# Mutations in a minibinder designed against S-ribosylhomocysteine lyase

The target is S-ribosylhomocysteine lyase from Clostridia.

Target sequence: MELQKIHSFTIDHSVHGPEFYLSGEKNGIFTYDLRFKWPNKGDYLDVAAMHTIEHLFATVIRNSPIKEQVVYFGPMGCCTGFYLLLQGITKDQAKEATVKAFEDCLKIDEVPGAGENECGNYKLHNLPLAKKEIEAYLEVLKSK

Starting binder sequence: GPPARSLISPEFLDELLDLLGNPDLNFREAEAAFKRMARRHGMEYSPWQWARIRDMLRRFHGPN

In silico complex, binder last:
């Protein structure tokens, strides 16, 4: 009772709506939240769109000028965004590279790595919806 | 499997960062540790996702 919620619940997810922000750092690795949707508002990324965004962005960012600074990328458990793990780069450089990478994602007409032998759920993709979500997120990034 | 089985929790991230920062692991040990961690978190990865994971592990734990 007296120890509950002292450490873990000072973080208020309602403060961080759609945004690009640094959520943590450990061992020189910075975790960025690529937040597409307000958390806890019942508005979630479509699963097929989220899967497609994962393939698009991971491919683009790993072929970008910051490819050597990319540690990991993947979708959040809450289905409202993605985590991007980087090292050796500033927040401003990370945001700039993220914007450019999403702009490049919009130019891709075939989902990378979606073959049956590459992707266990290869039919669960939605490129049009993924691009719509990317466009919405880019608007957020450019307004801040 | 379904994309829901590769979703990242904050707890998984914390363990991942500890694994990547562990100086005592070589690549094979890091891969084994990652697989054990993934099992504990109920994670399933496609061949495409595994390729990304192996690339990450080689960066931090190869080729010792």
């Amino acid at each position: 009772m007296e120890l509950q919620k002292i450490h873990s619940f000072t973080i208020d997810h309602s403060v961080h709506g759609p945004e690009f922000y640094l959520s943590g750092e450990k061992n020189g690795i910075f975790t960025y939240d690529l937040r597409f949707k307000w958390p806890n508002k019942g508005d979630y990324l479509d699963v097929a769109a989220m899967h497609t965004i994962e393939h698009l962005f991971a491919t683009v960012i790993r072929n970008s000028p910051i490819k050597e600074q990319v540690v990991y990328f993947g979708p959040m458990g809450c289905c409202t965004g993605f985590y991007l793990l980087l090292q050796g780069i500033t927040k401003d450089q990370a945001k700039e590279a993220t914007v450019k990478a999403f702009e490049d994602c919009l130019k891709i007409d075939e989902v990378p790595g979606a073959g049956e032998n590459e992707c266990g759920n290869y039919k669960l993709h939605n490129l049009p919806l993924a691009k719509k979500e990317i466009e919405a997120y880019l608007e957020v990034l450019k307004s801040k | 499997g379904p994309p829901a089985r590769s979703l990242i929790s904050p707890e998984f991230l914390d363990e991942l960062l500890d694994l990547l920062g562990n100086p005592d692991l070589n690549f094979r040990e890091a891969e084994a540790a990652f697989k054990r961690m993934a099992r504990r978190h109920g994670m399933e990865y496609s061949p495409w996702q595994w390729a990304r994971i192996r690339d990450m592990l080689r960066r931090f734990h190869g080729p010792n």

All structures and effects on binding described here come from computation, not experiment.

## The binder's N-terminal loop and third helix

Candidate 1 carries the binder mutations L7R+P47R+R58E. L7 lies against target M50, P75 and G77, P47 meets target E118, and R58 has no lasting contact. Predicted binding is stronger, and this becomes the parent sequence. R7 keeps the leucine's partners and adds target M76 and C79, R47 forms a backbone hydrogen bond with target E118, and E58 stays free. Arginine's longer reach may help, though the mutations are not separated.

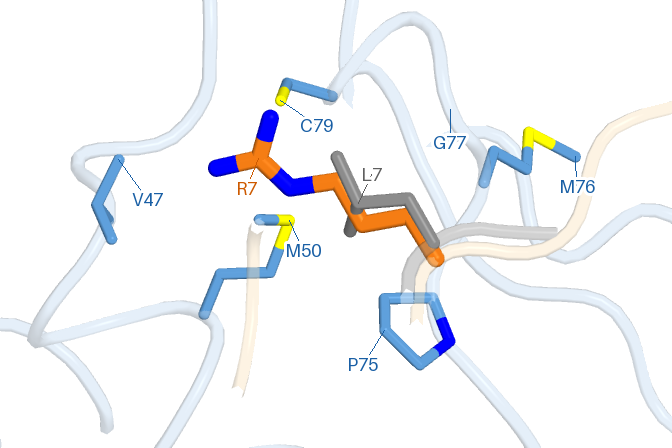
L7R beside target M50, P75, M76, G77 and C79, with the old side chain gray, the new one orange and target residues blue. Throughout, dashed lines are the polar contacts of just the one model drawn; the text goes by what most predictions agree on, which may be fewer bonds.

Candidate 2 is P2V+Q49F+F60I. P2 rests on target N121, Q49 hydrogen-bonds to target E54, and F60 covers target I29, V71 and Q87. Predicted binding is much weaker. V2 and I60 only graze the target, while F49 trades the hydrogen bond for contact with target Y72. Lost packing and lost polar pairing could both contribute.

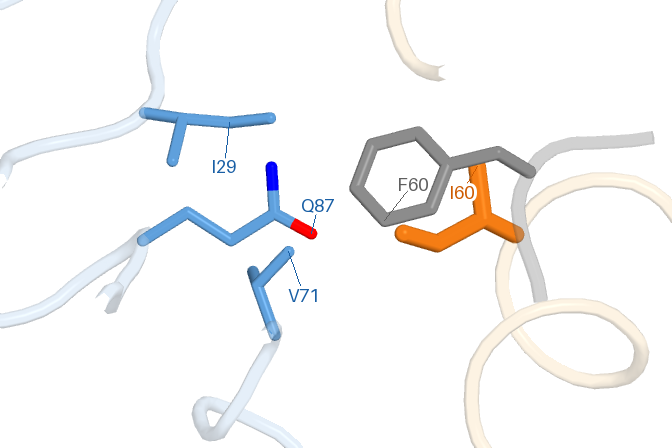
F60I with target I29, V71 and Q87.

## The first helix and surrounding contacts

In candidate 3, F12E+D18L+L20P alters the binder's first helix. F12 has no regular partner, D18 forms a salt bridge with target K26, and L20 touches target I29. Predicted binding weakens sharply, and the binder cannot be placed reliably. Leucine cannot form a salt bridge, and proline may disrupt the helix.

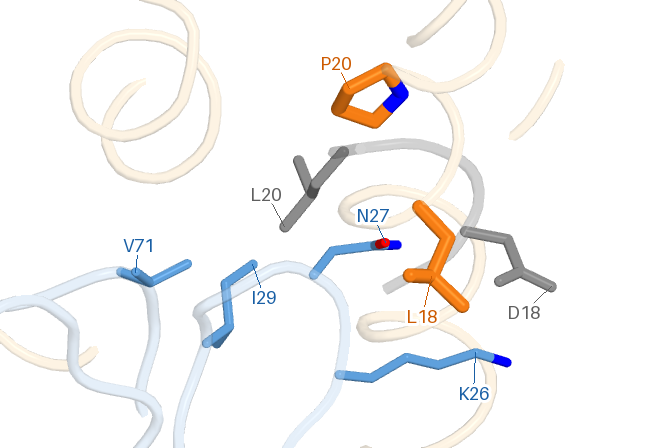
D18L+L20P laid onto the parent's pose, near target K26, N27, I29 and V71.

Candidate 4, L17F+S46A, replaces a leucine that contacts target H7, K26 and I29 and hydrogen-bonds to N27 through the backbone, along with a loop serine beside target C119. The result is far weaker predicted binding. F17 meets target K26, I29 and L85 without the hydrogen bond, and A46 only brushes target E118. The ring may be too bulky for this site.

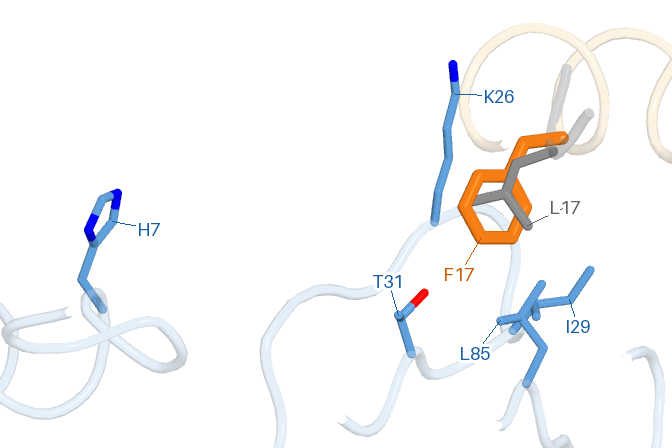
L17F among target H7, K26, I29, T31 and L85.

Candidate 5 combines F12S+D14A+F60W. F12 is unengaged, D14 pairs with target K26, and F60 lies on target I29, V71 and Q87. Binding is predicted to be much weaker. The pose shifts, S12 and A14 make no lasting contact, and W60 loses target V71. The missing salt bridge and the larger ring are both plausible causes.

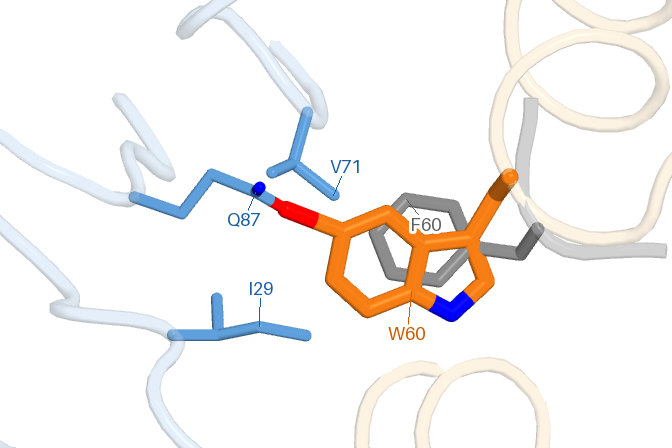
F60W with target I29, V71 and Q87.

Candidate 6 introduces P10G+E11I+R47H. P10 grazes target Y83, E11 has no partner, and R47 makes its backbone hydrogen bond with target E118. Predicted binding is again far weaker. G10 and I11 stay clear of the target, and H47 loses the bond. Glycine may also loosen the start of the first helix.

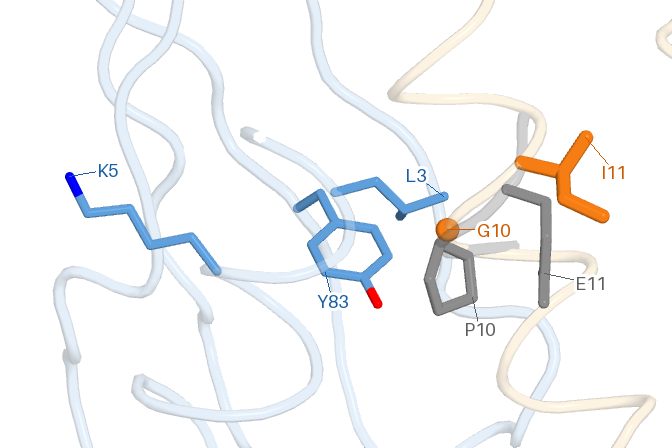
P10G+E11I near target L3, K5 and Y83.

## The loop and helices facing the target's strands

Candidate 7 is R7K+L16R. R7 spans target M50, P75, M76, G77 and C79, while L16 just reaches target L85. Predicted binding becomes much weaker. In a shifted pose, K7 has no lasting contact and R16 lies on target Y72. Positive charge at position 7 may not be enough, although R16 could itself displace the binder.

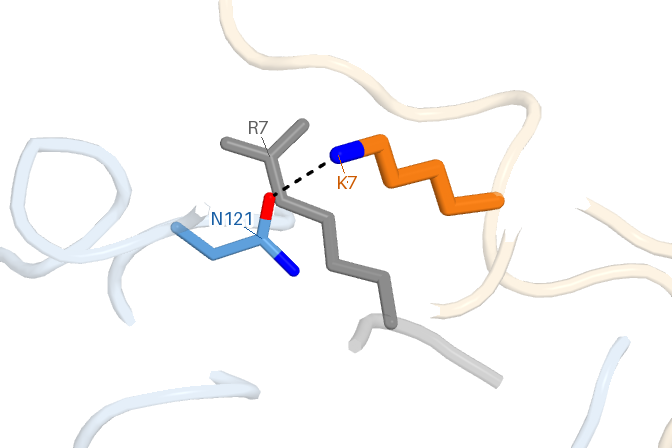
R7K near target N121, with the parent binder laid onto the new pose.

Candidate 8, I8K+L13S, changes two hydrophobic residues. I8 sits on target Y72, G74 and Y83, with backbone hydrogen bonds to P75 and G77. L13 contacts target H7, T31, Y83 and L85. A large loss of predicted binding follows. The binder moves, K8 only skims target H13, and S13 retains just target Y83. This largely nonpolar surface probably suits neither a charge nor a small hydroxyl group.

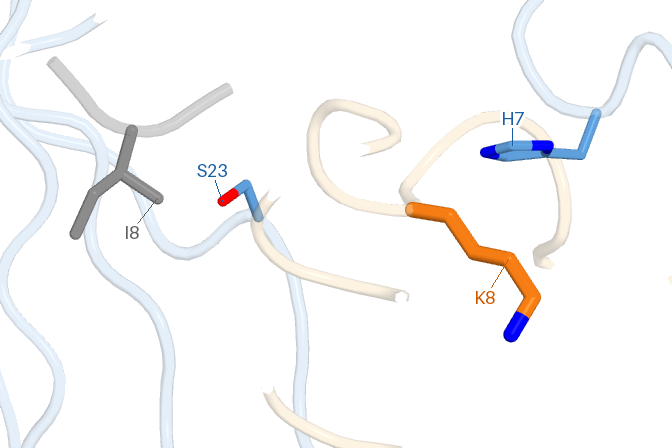
I8K near target H7 and S23, with the parent binder laid onto the new pose.

Candidate 9 carries P3Y+R59S. P3 nestles against target V47, H51 and L124. R59 touches target Q69 and hydrogen-bonds to target Q87 and the backbone of E68 and V70. Predicted binding is far weaker. Y3 keeps only target H51, and S59 disengages, presumably being too short to reach the target's backbone.

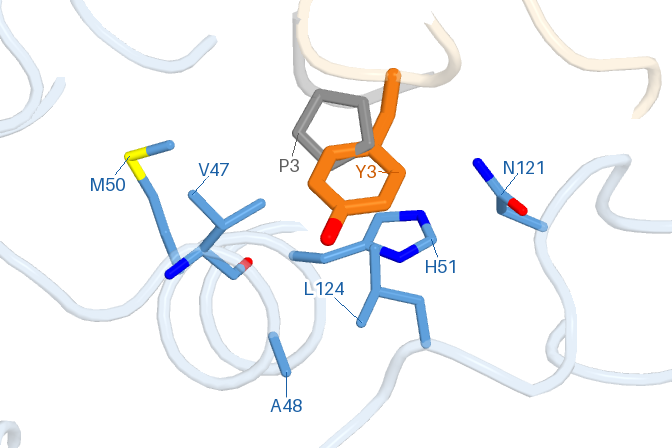
P3Y beside target V47, M50, H51 and L124.

In candidate 10, E11L+L17V+I53V replaces the free E11, the L17 beside target H7, K26, N27 and I29, and the I53 resting on target Y72. Predicted binding is weaker. L11 remains free, V17 touches target K26, N27 and I29 without the hydrogen bond, and V53 hardly reaches target Y72. The shorter valines may fill these sites less well.

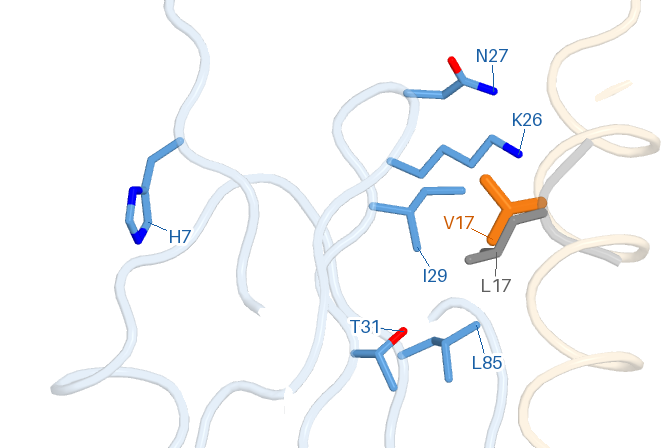
L17V with target H7, K26, N27, I29, T31 and L85.

Candidate 11 is P10E+M56I+R59I. P10 skims target Y83, M56 lies across target V71 and Y72, and R59 bonds to target Q87 and the backbone of E68 and V70. The prediction is for much weaker binding. E10 still skims target Y83, I56 loses target Y72, and I59 only brushes target Q87. Isoleucine lacks both methionine's reach and arginine's side-chain hydrogen-bond donors, which may explain the loss.

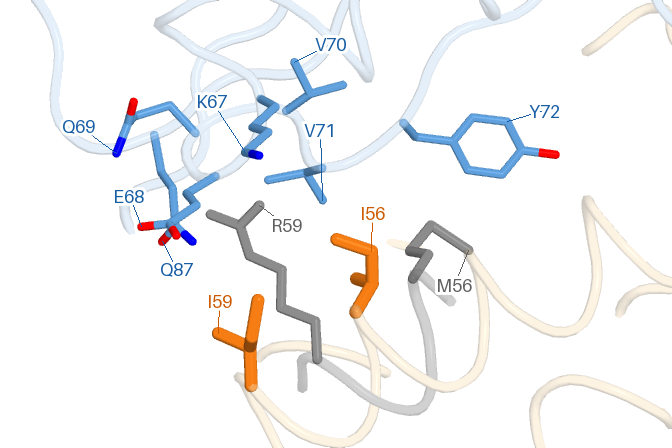
M56I+R59I beside target K67 through Y72 and Q87.

Candidate 12, R7L+D55E, restores the starting leucine in place of the arginine spanning target M50, P75 to G77 and C79, and lengthens the unpaired D55. Predicted binding is weaker. L7 keeps all those partners but C79, while E55 gains a salt bridge with target R62. This fits a benefit from arginine's reach, although E55 may have a cost of its own.

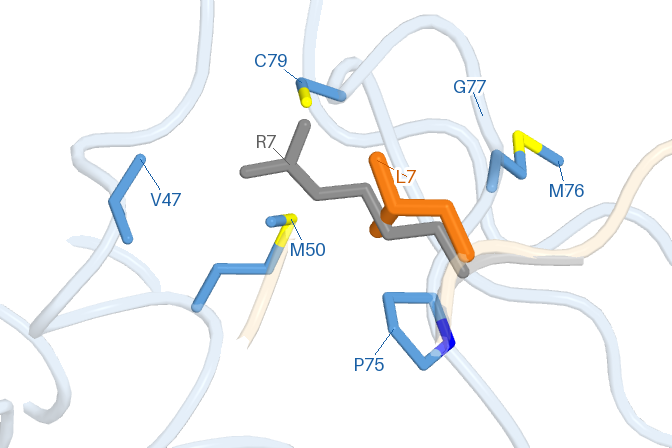
R7L with target M50, P75, M76, G77 and C79.

Candidate 13 pairs L13S+G21S. L13 rests on target H7, T31, Y83 and L85, and G21 lightly touches target N27. Predicted binding weakens greatly. S13 only grazes target T31 and L85. S21 hydrogen-bonds to target N27, but binder L17 loses its own bond to that residue. As in candidate 8, serine seems a poor substitute for leucine's nonpolar bulk.

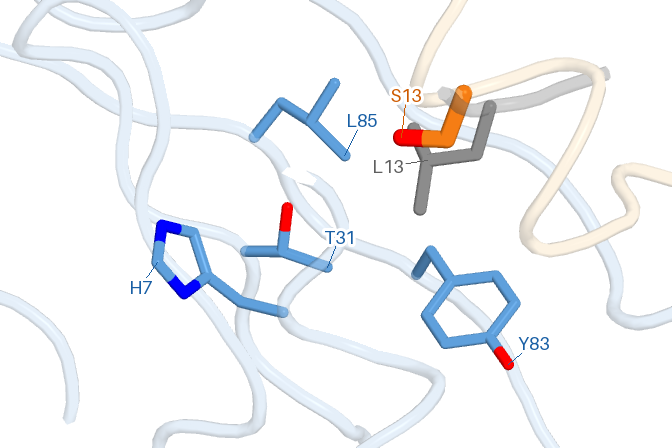
L13S facing target H7, T31, Y83 and L85.

## The two edges of the interface

Candidate 14 introduces P3E+A4E in the N-terminal loop. P3 contacts target V47, H51 and L124, and A4 has no regular partner. Predicted binding is stronger, making this the new parent sequence. E3 keeps target H51 and L124, E4 brushes target V47, and binder P2 leaves target N121. No new salt bridge appears, and the contacts do not explain the gain.

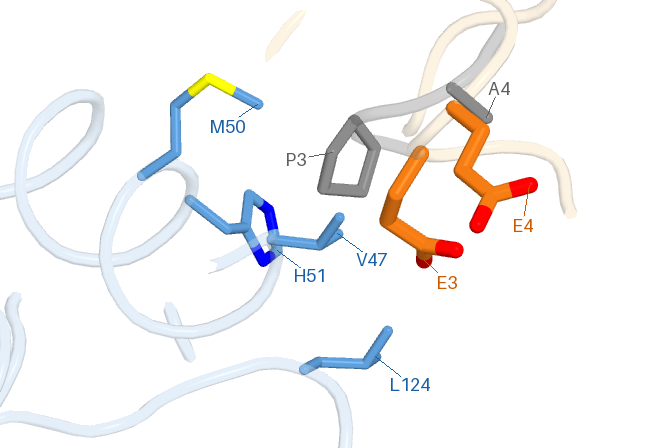
P3E+A4E beside target V47, M50, H51 and L124.

Candidate 15 is R7E+L17N+R59D. R7 spans target M50, P75 to G77 and C79, and L17 meets target K26, N27 and I29. In this parent, R59 touches target E68 and bonds to the backbone of E68 and V70. Predicted binding is much weaker. E7 loses target P75 and C79, N17 preserves the leucine's contacts, and D59 disengages. The charge reversals are the likelier causes, and aspartate is poorly suited to bonding with backbone carbonyls.

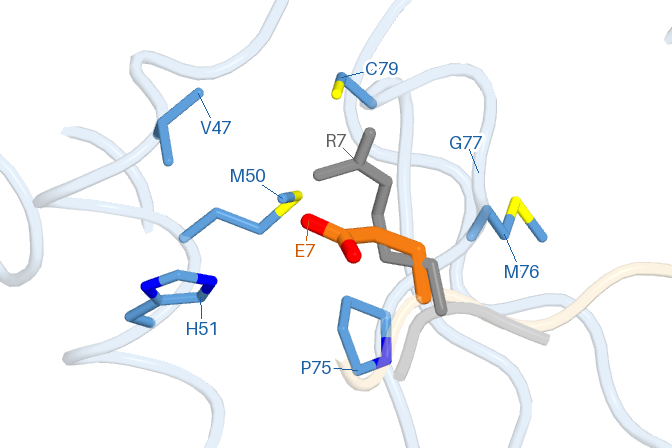
R7E with target M50, P75, M76, G77 and C79.

Candidate 16 carries E11D+L17M+L20F. E11 grazes target F9, L17 meets target K26, N27 and I29, and L20 also touches I29. The outcome is weaker predicted binding. D11 is free and M17 keeps the leucine's contacts, but F20 lies on target V71 instead of I29, which binder F60 also loses. The added ring may crowd this hydrophobic cluster.

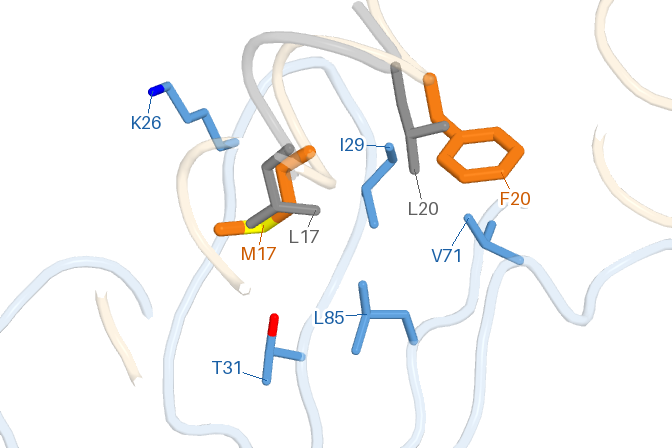
L17M+L20F near target K26, I29, T31, V71 and L85.

Candidate 17, E3Y+R59Y, replaces the glutamate on target H51 and L124 and the arginine bonded to the backbone of target E68 and V70. Binding is predicted to be far weaker. Y3 holds only target H51, and Y59 hydrogen-bonds to target Q87 instead of the backbone. The pattern resembles candidate 9, but neither candidate separates position 3 from position 59.

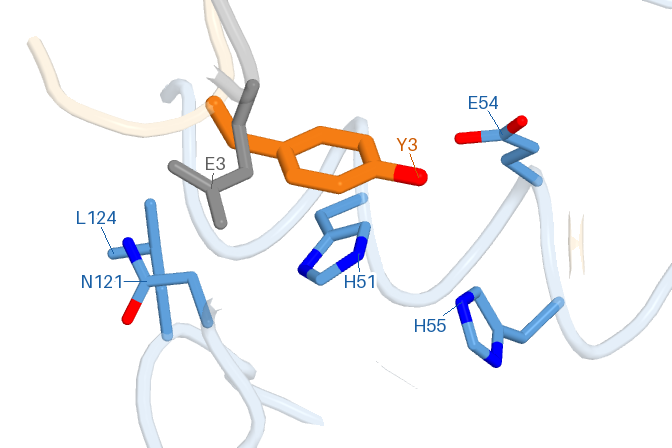
E3Y near target H51, E54, H55, N121 and L124.

Candidate 18 combines R7A+E11V+M56V. R7 covers target M50, P75 to G77 and C79, E11 skims target F9, and M56 spans target V71 and Y72. Much weaker binding is predicted. A7 makes only glancing contacts, V11 none, and V56 loses target Y72. Shortening the side chains at 7 and 56 probably leaves too little surface buried.

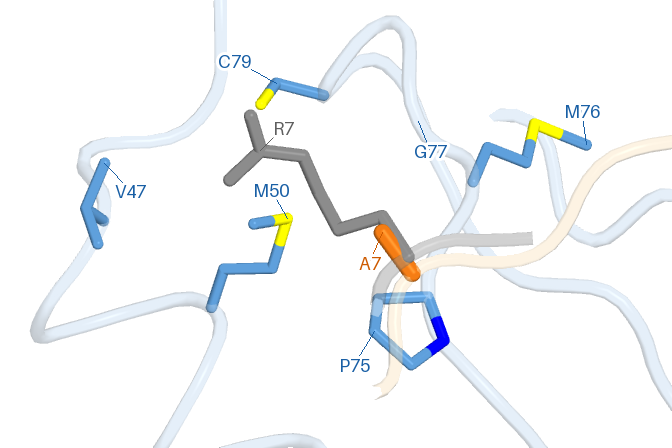
R7A facing target M50, P75, M76, G77 and C79.

Candidate 19 is R52Q+R59K+F60V. Binder R52 sits against the like-charged target R62, R59 bonds to the backbone of target E68 and V70, and F60 covers target I29, V71 and Q87. Predicted binding is essentially unchanged, and the parent sequence is kept. Q52 hydrogen-bonds to target R62, and binder D55 gains a salt bridge with it. K59, though near that same positive charge, bonds to the backbone of target K67 and V70, while V60 only grazes target V71. The polar gains may offset the lost packing.

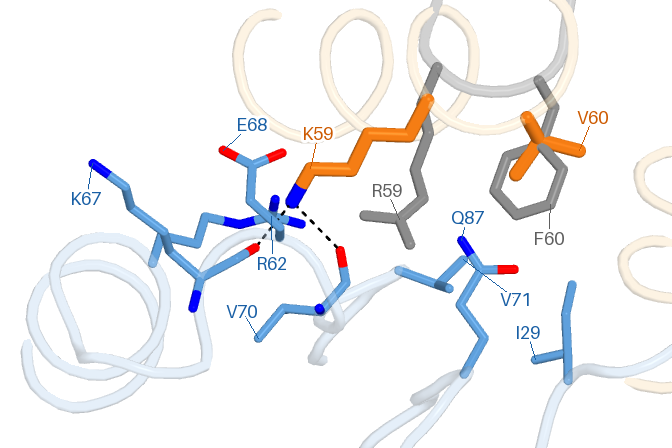
R59K+F60V with target I29, R62, K67, E68, V70, V71 and Q87.

## What the predictions favor

The best design is candidate 14, which carries P3E+A4E+L7R+P47R+R58E relative to the start. It has stronger predicted binding than the starting binder and a confidently modelled interface.

Final binder sequence: GPEERSRISPEFLDELLDLLGNPDLNFREAEAAFKRMARRHGMEYSRWQWARIRDMLERFHGPN

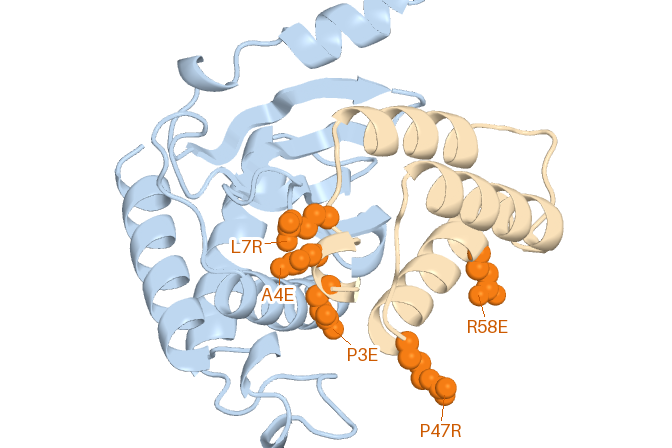
The final complex, with the target pale blue, the binder pale orange and side chains that differ from the start as orange spheres.

Every candidate changes several residues, so preferences at single positions are inferences. In the binder's N-terminal loop, the predictions favor glutamates at 3 and 4, near target V47, H51 and L124, and arginine at 7, stretched across target M50, P75 to G77 and C79. They favor retaining I8, with its backbone bonds to target P75 and G77.

Against the target's strands, medium-sized hydrophobic residues appear best: leucines at binder 13, 17 and 20, and I53 and M56 long enough to reach target Y72. The favored designs also keep binder D14 and D18 paired with target K26, and Q49 bonded to target E54. Binder W48 lies against target E54, H55, A58 and G113, but is never varied.

Binder position 59 appears to need a long, positive hydrogen-bond donor for the target backbone around V70, either arginine or possibly lysine. F60 gives broad contact, though valine is tolerated alongside Q52 and K59.

The predictions argue against polar replacements at binder 8 and 13, short or acidic residues at 7 and 59, shorter branched residues at 56, larger rings at 17, 20 and 60, and proline in place of L20. An added hydrogen bond or salt bridge does not ensure stronger predicted binding when established contacts are lost.